# Side-chain substitutions in a minibinder against a WXG100 protein

The target is a WXG100 family type VII secretion target from Bacillota.

Target sequence: MLQEWIEVQFNRLQELADQMQTTADQIRLLADEKICQLLLETKLCWMGESADLFMEREVRLCTRLSGEADELKKVARMVEGYAKAMYCAEKCNEAIGNLRTY

Starting minibinder, the first baseline: SLKEEAKSSLKSLKENLESPDSSHFAGGKAAEELAKDLLAENPKIEKKVEKIKEEEEEKGESSSSALIKAVVLALIEERLDDIDEI

Computed backbone of the complex, before any changes:
């Protein structure tokens, strides 16, 4: 009974951390795919000075989005660390309680 | 667009967190320590955190549980605000 509640709590927090991680990966993938597309366009056809300015802006956008994804991943890792600490603490308390019984 | 796709992903995450079915955060000293660490890395979110924490306490969340949930939601909103400014 109590073990099942601990498992449910841990799984919910782990699932949250996984969802945050997945969201960050999706944002990172969008930025990485755009960068690859921009590099290919540069190699295949080229335009003058206004094309250079557009490309620079798009690269900067992708770089900033990757930074946002990295920040979200840091939050996800902290949530996951909290979930593991909570789980270990509850398992330790449960073990101590069982030893005291008799 | 790129910005809208990124924002859609973050909004979906935020909605999952706000769901009544996801009571992800246990209260206690560990939750307070995590919240303190996150706030130390992100001091600008403090006002957002205070607002959201009050809202969560009105729903019946404990003070420490409301705090950590508010910090996580505020960090997600900060990411959304940053993306809007790009």
């Amino acid at each position: 009974m109590l073990q099942e509640w601990i498992e449910v709590q841990f799984n919910r927090l782990q699932e949250l951390a996984d969802q945050m991680q997945t969201t960050a990966d999706q944002i990172r993938l969008l930025a990485d795919e755009k960068i690859c597309q921009l590099l290919l366009e540069t190699k295949l056809c080229w335009m003058g000075e206004s094309a250079d300015l557009f490309m620079e802006r798009e690269v900067r956008l992708c770089t900033r989005l990757s930074g946002e994804a990295d920040e979200l991943k840091k939050v996800a890792r902290m949530v996951e660390g909290y979930a593991k600490a909570m789980y270990c603490a509850e398992k330790c308390n449960e073990a101590i309680g069982n030893l005291r019984t008799y | 667009s790129l910005k809208e796709e990124a924002k859609s992903s973050l909004k979906s995450l935020k909605e999952n967190l706000e769901s009544p079915d996801s009571s992800h955060f246990a209260g206690g000293k560990a939750a307070e320590e995590l919240a303190k660490d996150l706030l130390a890395e992100n001091p600008k979110i403090e006002k957002k955190v205070e607002k959201i924490k009050e809202e969560e306490e009105e729903k019946g969340e404990s003070s420490s549980s409301a705090l950590i949930k508010a910090v996580v939601l505020a960090l997600i909103e900060e990411r959304l605000d940053d993306i809007d400014e790009i």

All structures and binding effects here are computer predictions, not measurements.

## p.Glu41Val + p.Ile83Leu

What happens with valine in binder helix 2 and leucine in helix 4?

Result: The modelled interaction gets weaker. In the baseline, Glu41 rests on target Met78, and Ile83 on target Leu65 and Glu68. The variant has no reliable placement. Leucine keeps isoleucine's size but branches differently, so shape may matter, though either substitution could be responsible.

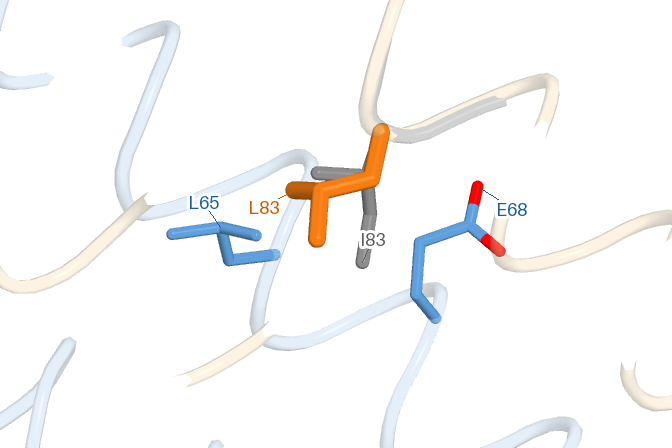
p.Ile83Leu on the baseline pose near target Leu65 and Glu68, with the old side chain gray, the new one orange and target residues blue. These views use one predicted model apiece and draw its polar contacts as dashes; a bond that most other predictions lack is treated as absent in the text.

## p.Glu41Lys + p.Arg79Leu

How does the binder fare with one charge reversed and another removed?

Result: This variant underperforms in silico. Arg79 lies against target Glu68 and Glu71, forming a salt bridge to Glu68 that leucine cannot make. Lys41 also changes the charge beside target Met78. With the new pose uncertain, the causes cannot be separated.

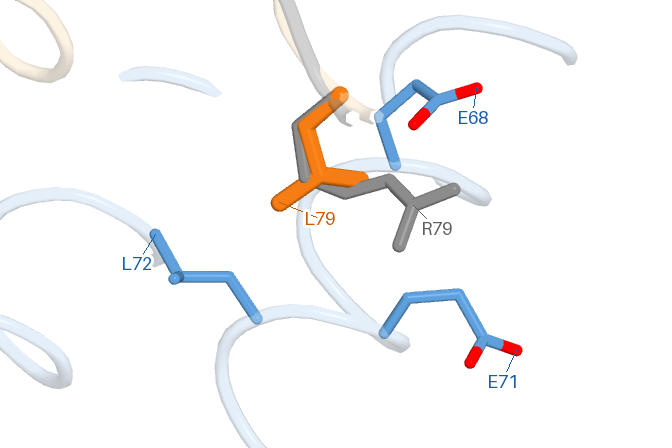
p.Arg79Leu on the baseline pose, with target Glu68, Glu71 and Leu72.

## p.Leu17Phe + p.Ser23Ala

What follows from an aromatic ring in helix 1 and alanine in the adjoining loop?

Result: The pair is expected to hurt. Binder Leu17 meets target Leu16, while Ser23 only grazes target Arg12. Phenylalanine may be too bulky for that leucine pairing, but no dependable pose emerges to show it.

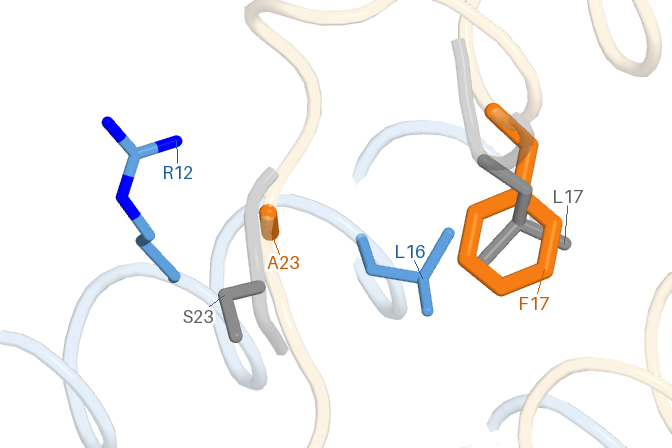
p.Leu17Phe + p.Ser23Ala, with target Arg12 and Leu16.

## p.Asp37Asn + p.Arg79Met

What if an acid and a base both become neutral?

Result: The modelled interaction is about as strong, and the baseline stays. The pose changes, however. Met79 sits on target Leu30, Lys34, Ile35 and Leu38, away from arginine's glutamate partners, and Asn37 has no steady contact. This mostly hydrophobic patch may compensate for the lost salt bridge.

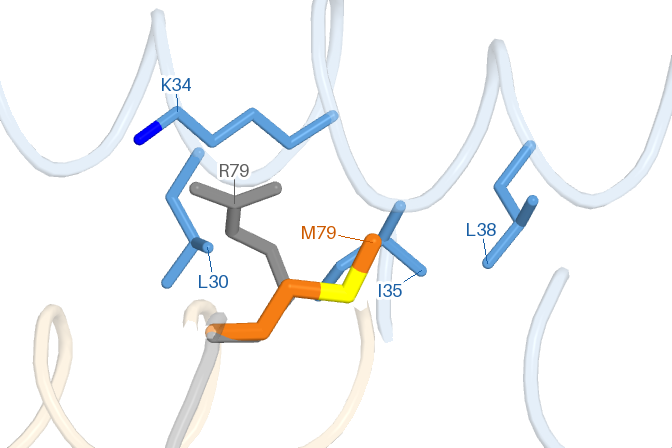
p.Arg79Met, with the old binder laid onto the new pose, near target Leu30, Lys34, Ile35 and Leu38.

## p.Leu17Ala + p.Asp37Ser

How do smaller side chains do at these positions in helices 1 and 2?

Result: The variant underperforms in silico. It cannot be placed with confidence. Binder Asp37 only brushes target Met78, whereas Leu17 covers target Leu16, which alanine may be too short to do. Both replacements of Leu17 accompany losses, though neither is tested alone.

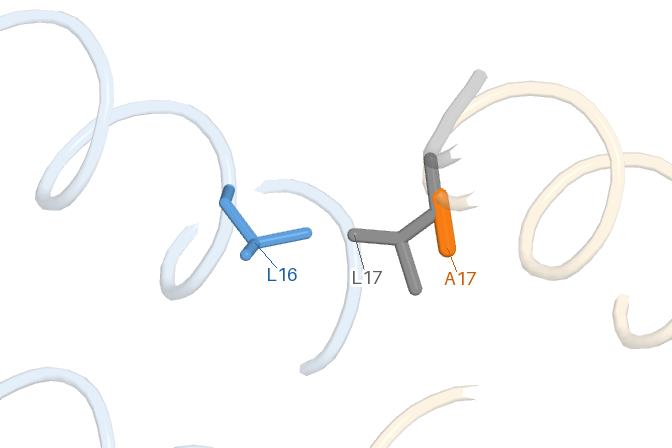
p.Leu17Ala on the baseline pose, beside target Leu16.

## p.Ala6Asp + p.Ile86Met

What do an acid in helix 1 and a C-terminal methionine do?

Result: They are expected to hurt. Binder Ala6 faces target Ile27, and Ile86 lies on target Leu61, Arg64 and Leu65. Burying a charge against isoleucine is plausibly costly, although the variant's pose is too uncertain to confirm this.

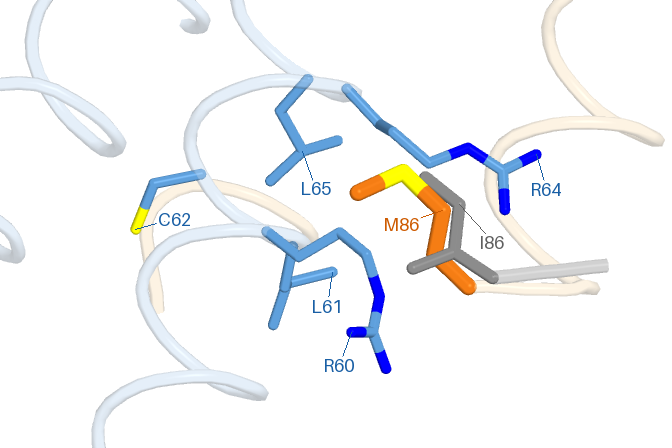
p.Ile86Met on the baseline pose, with target Arg60, Leu61, Cys62, Arg64 and Leu65.

## p.Lys3Ser + p.Val72Ala

What is the effect of shortening side chains in helices 1 and 4?

Result: The modelled interaction weakens. Binder Lys3 hardly reaches target Leu61, and Val72 only skims target Met20. Such light contacts do not explain why the variant lacks a convincing pose.

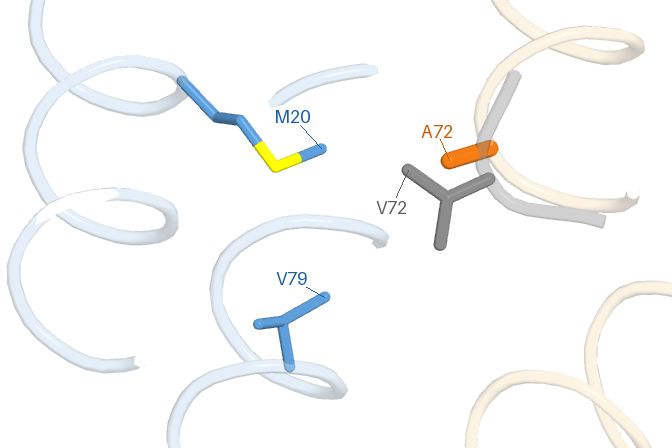
p.Val72Ala on the baseline pose, with target Met20 and Val79.

## p.Ile83Val

What does removing a single carbon from this helix 4 residue do?

Result: On its own, it is expected to hurt. Binder Ile83 presses against target Leu65 and Glu68, and with valine no trustworthy pose remains. Since the leucine variant also loses, this site seems to prefer both the reach and the branching of isoleucine.

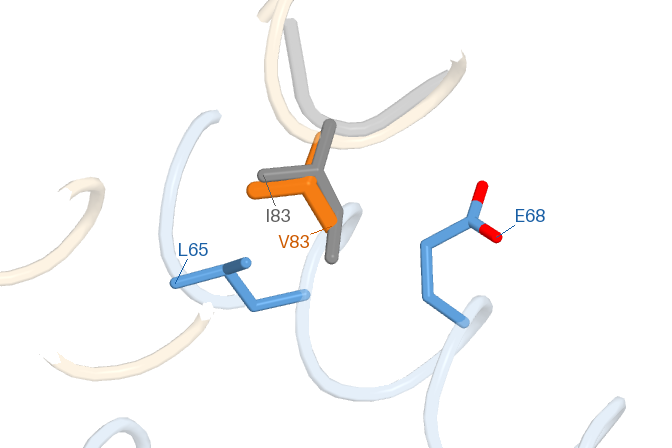
p.Ile83Val, with target Leu65 and Glu68.

## p.Ser9Lys

How does a long, basic side chain do in helix 1?

Result: It outperforms in silico and becomes the baseline. Binder Ser9 scarcely reaches target Thr23 and Gln26, whereas Lys9 lies against target Gln26 and Ile27. No salt bridge appears, so the gain probably comes from lysine's hydrocarbon stem covering surface that serine leaves open.

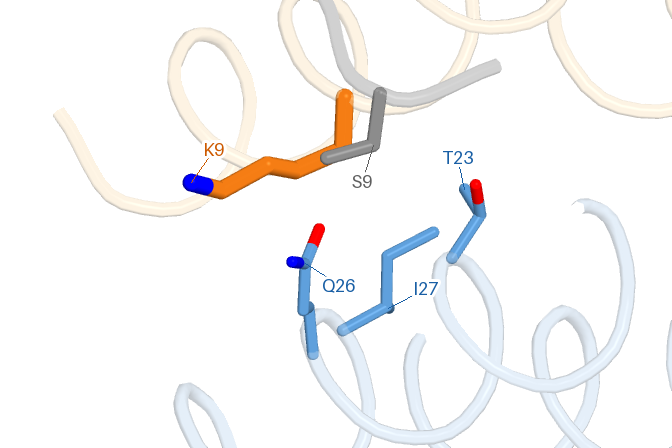
p.Ser9Lys, with target Thr23, Gln26 and Ile27.

## p.Ala30Lys + p.Val72Asn

What happens when nonpolar residues in helices 2 and 4 turn polar?

Result: The modelled interaction gets much weaker. In this baseline, binder Ala30 contacts target Met86 and Val72 contacts target Leu16. The variant's placement is unresolved, but a charge and an amide would both be poor partners for these oily side chains.

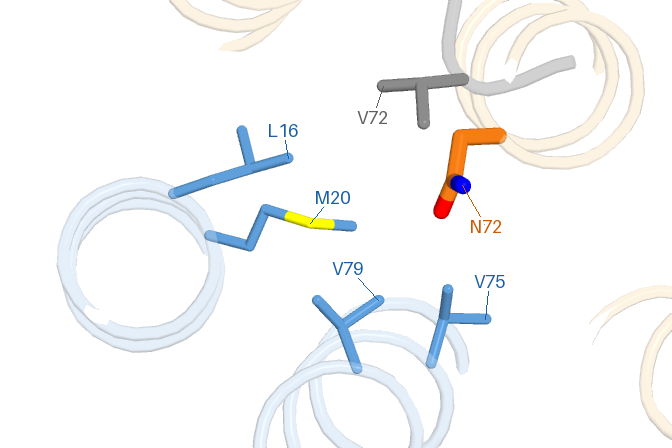
p.Val72Asn, with target Leu16, Met20, Val75 and Val79.

## p.His24Asp + p.Asp37Tyr

What comes of an acid in the loop and a tyrosine in helix 2?

Result: The combination is expected to hurt. Binder Asp24, like histidine, only grazes target Arg12. Tyr37 settles more fully on target Met78, and the backbone of binder Gly27 gains a hydrogen bond to target Gln9. However, binder Ile83 loses target Glu68, which may outweigh those additions.

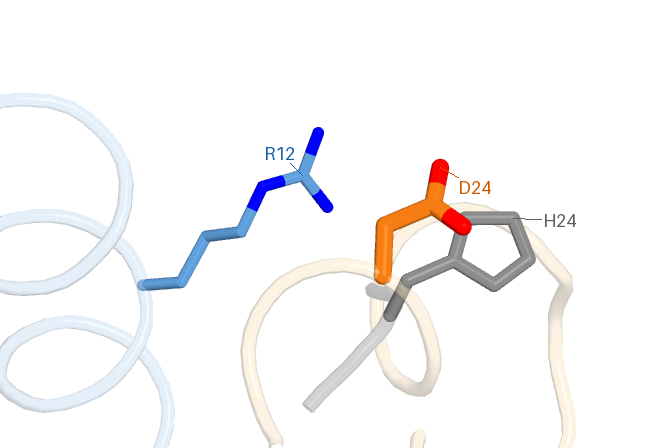
p.His24Asp, beside target Arg12.

## p.Leu2Trp + p.Ala6Phe

How does the start of helix 1 respond to aromatic rings?

Result: The variant underperforms badly in silico. Binder Leu2 fits among target Leu30, Lys34, Leu61 and Leu65, and Ala6 meets target Ile27 and Leu65. No credible pose survives, suggesting that this snug hydrophobic patch lacks room for one or both rings.

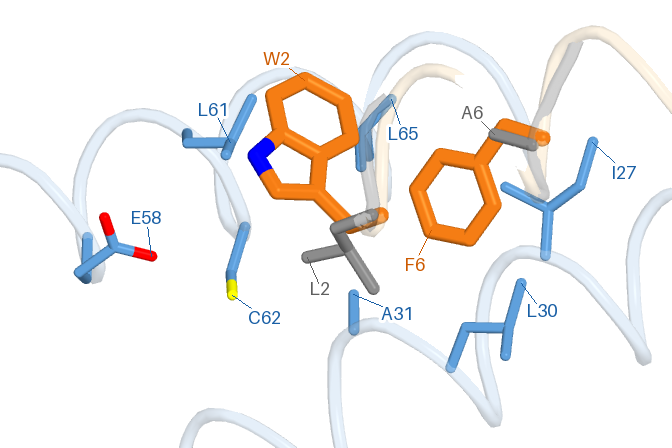
p.Leu2Trp + p.Ala6Phe on the baseline pose, with target Ile27, Leu30, Ala31, Glu58, Leu61, Cys62 and Leu65.

## p.Leu10Val + p.Leu13Phe

What if one helix 1 leucine shrinks while another grows?

Result: A much weaker interaction is modelled. Binder Leu10 covers target Ile27, and Leu13 nestles against target Gln19, Met20 and Thr23. The variant has no clear docking position. Both replacements are hydrophobic, so shape or valine's poorer helix propensity is the likelier cause.

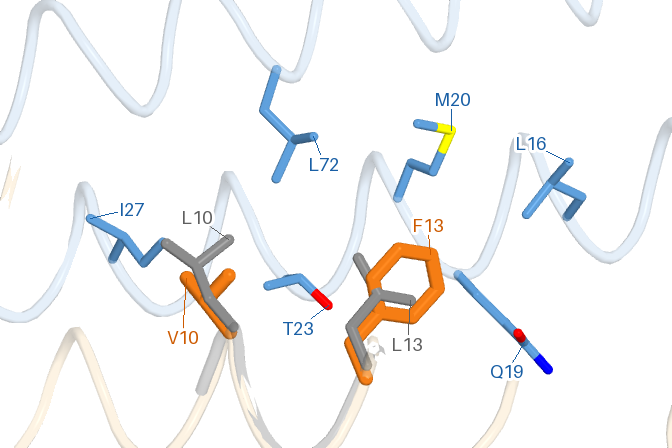
p.Leu10Val + p.Leu13Phe, with target Leu16, Gln19, Met20, Thr23, Ile27 and Leu72.

## p.Asn16Tyr + p.Val72Ile

How do larger side chains fare at these sites in helices 1 and 4?

Result: They are expected to hurt considerably. Binder Asn16 now only brushes target Gln19, while Val72 rests on target Leu16. Either tyrosine's ring or isoleucine's extra branch length might fit poorly, but without a reliable pose the cause stays open.

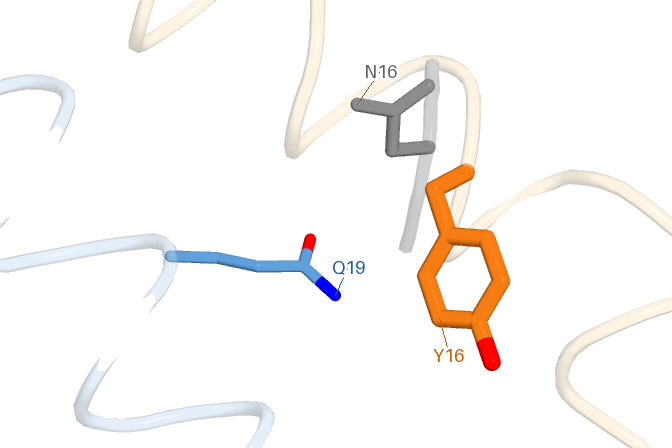
p.Asn16Tyr on the baseline pose, beside target Gln19.

## p.Leu34Phe + p.Asp82Asn

What do a ring in helix 2 and an amide in helix 4 bring?

Result: The modelled interaction gets much stronger, and both substitutions join the baseline. Binder Asp82 puts a negative charge beside target Glu68, and Asn82 replaces that likely repulsion with a hydrogen bond. Binder Leu34 contacts target Val79 and Tyr82, whereas Phe34 spans target Met78 and Tyr82, both good partners for a ring. Either substitution, or both, may drive the gain.

Elsewhere, binder Leu13 gains target Leu72 and Lys9 shifts from target Ile27 to Leu30. Binder Ala30 and Glu41 lose target Met86 and Met78, respectively.

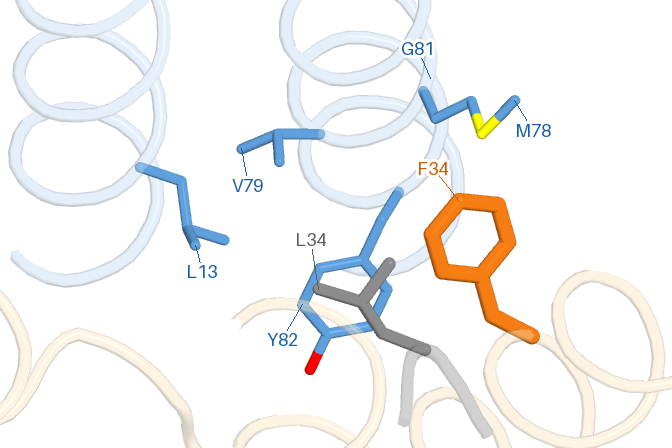
p.Leu34Phe, with target Leu13, Met78, Val79, Gly81 and Tyr82.

## p.Asn16Lys

What does lysine alone do at this helix 1 position?

Result: It is expected to make little difference and is not kept. Binder Lys16, like asparagine, just skims target Gln19. The position seems peripheral enough to accept another flexible, polar side chain.

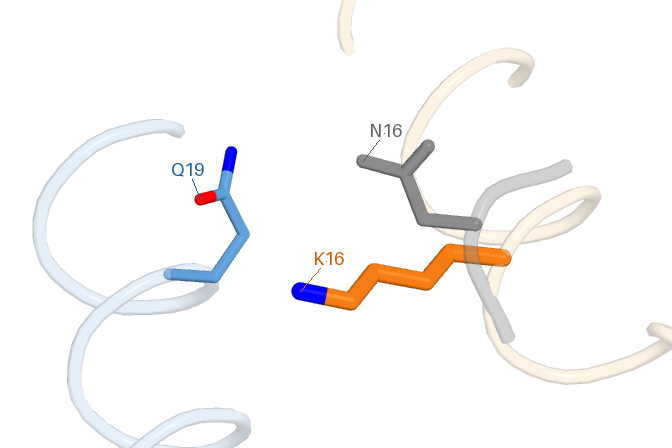
p.Asn16Lys, beside target Gln19.

## p.Phe25Tyr + p.Asn82Gln

What follows from adding a hydroxyl in the loop and a methylene in helix 4?

Result: This variant underperforms by a wide margin in silico. Binder Phe25 sits against target Leu13, Leu16 and Tyr82, but Tyr25 lies on target Arg12 instead, perhaps because its hydroxyl resists burial. Gln82 still touches target Glu68 but loses the hydrogen bond. Both changes could contribute.

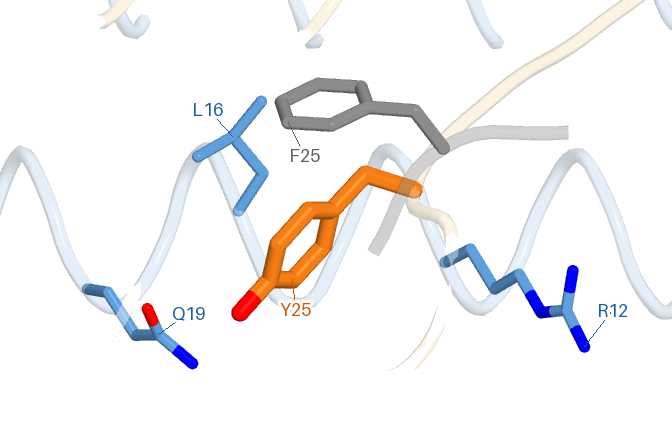
p.Phe25Tyr, with the old binder laid onto the new pose, near target Arg12, Leu16 and Gln19.

## p.Glu5Gln + p.Ala26Val

What happens with an amide in helix 1 and valine in the loop?

Result: The modelled interaction is essentially unchanged, so the baseline stands. Binder Gln5 keeps glutamate's contact with target Leu30. Val26, like alanine, meets target Trp5 and Gln9 and hydrogen-bonds through its backbone to target Tyr82. Neither the charge nor the extra bulk appears to matter much.

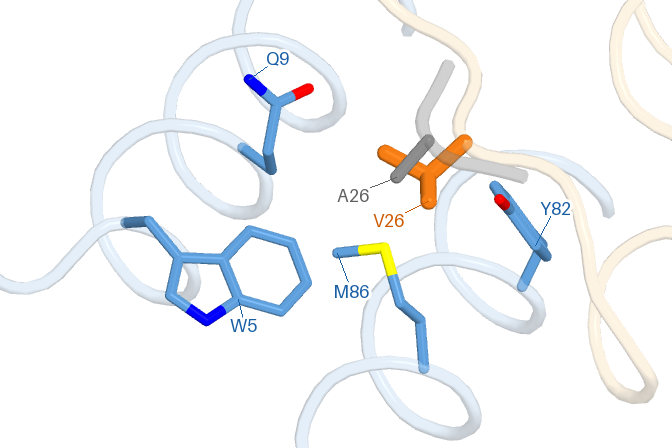
p.Ala26Val, with target Trp5, Gln9, Tyr82 and Met86.

## p.Val72Leu + p.Ile86Val

How does the binder fare with leucine in helix 4 and valine at the C-terminus?

Result: The pair is expected to help and is carried forward. Binder Leu72 trades valine's contact with target Val79 for light touches on target Leu16, Met20, Val75 and Val79. Val86 keeps target Leu61 and Arg64 while exchanging Leu65 for Arg60. Binder Glu41 regains target Met78, and the backbone of Asn82 gains a hydrogen bond to target Arg64. Helix 4 may seat better, though neither substitution can be credited alone.

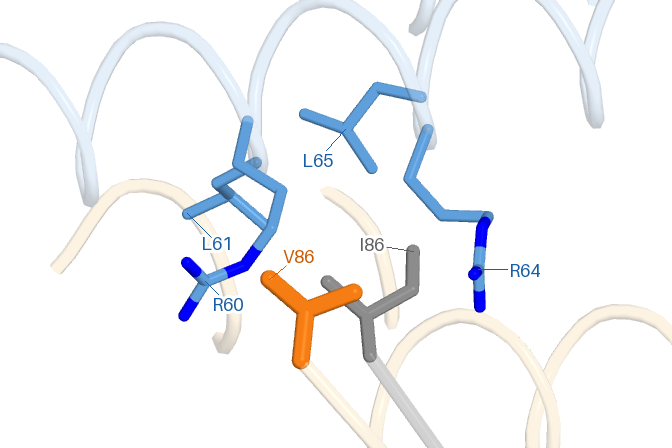
p.Ile86Val, with target Arg60, Leu61, Arg64 and Leu65.

## The resulting design

The best design carries p.Ser9Lys + p.Leu34Phe + p.Val72Leu + p.Asp82Asn + p.Ile86Val. It far outperforms the starting binder in silico, with a confidently predicted interface.

Final sequence: SLKEEAKSKLKSLKENLESPDSSHFAGGKAAEEFAKDLLAENPKIEKKVEKIKEEEEEKGESSSSALIKAVLLALIEERLDNIDEV

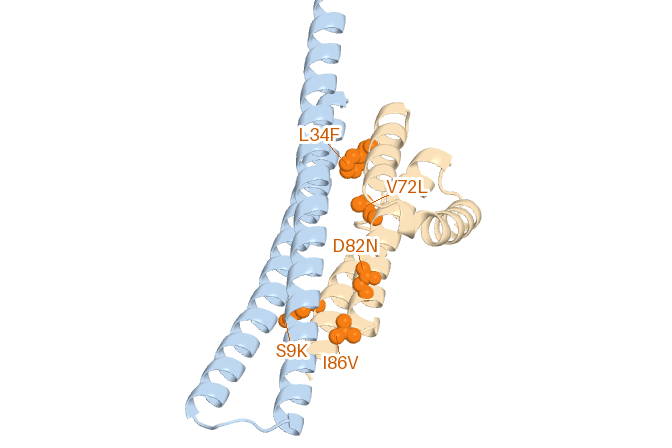
The final complex, with the target pale blue, the binder pale orange and side chains that differ from the start as orange spheres.

## What this target wants from a binder

The predictions favor closely fitted aliphatic side chains along binder helix 1. Leu2, Ala6, Leu10, Leu13 and Leu17 cover a strip including target Leu16, Met20, Ile27, Leu30, Leu61 and Leu65. A long side chain at binder position 9 extends this coverage to target Gln26.

Phenylalanine is favored at binder position 25, against target Leu13 and Leu16, and features in the best design at 34, against target Met78, Val79 and Tyr82. Along helix 4 and the tail, the preferred set is Leu72, Leu75, Ile83 and Val86.

At the polar edge, the models favor binder Asn82 hydrogen-bonding to target Glu68, with Arg79 forming a salt bridge to the same residue. Binder Glu41 and Glu85 pair with target Lys74 and Arg64, respectively. Binder positions 5, 16 and 26 tolerate the alternatives tried.

The predictions argue against aromatic bulk in helix 1, polar groups facing hydrophobic patches, an acid beside target Glu68 and shortening binder Ile83. Apart from the last, these cautions are inferred from paired substitutions and are less certain for any single position.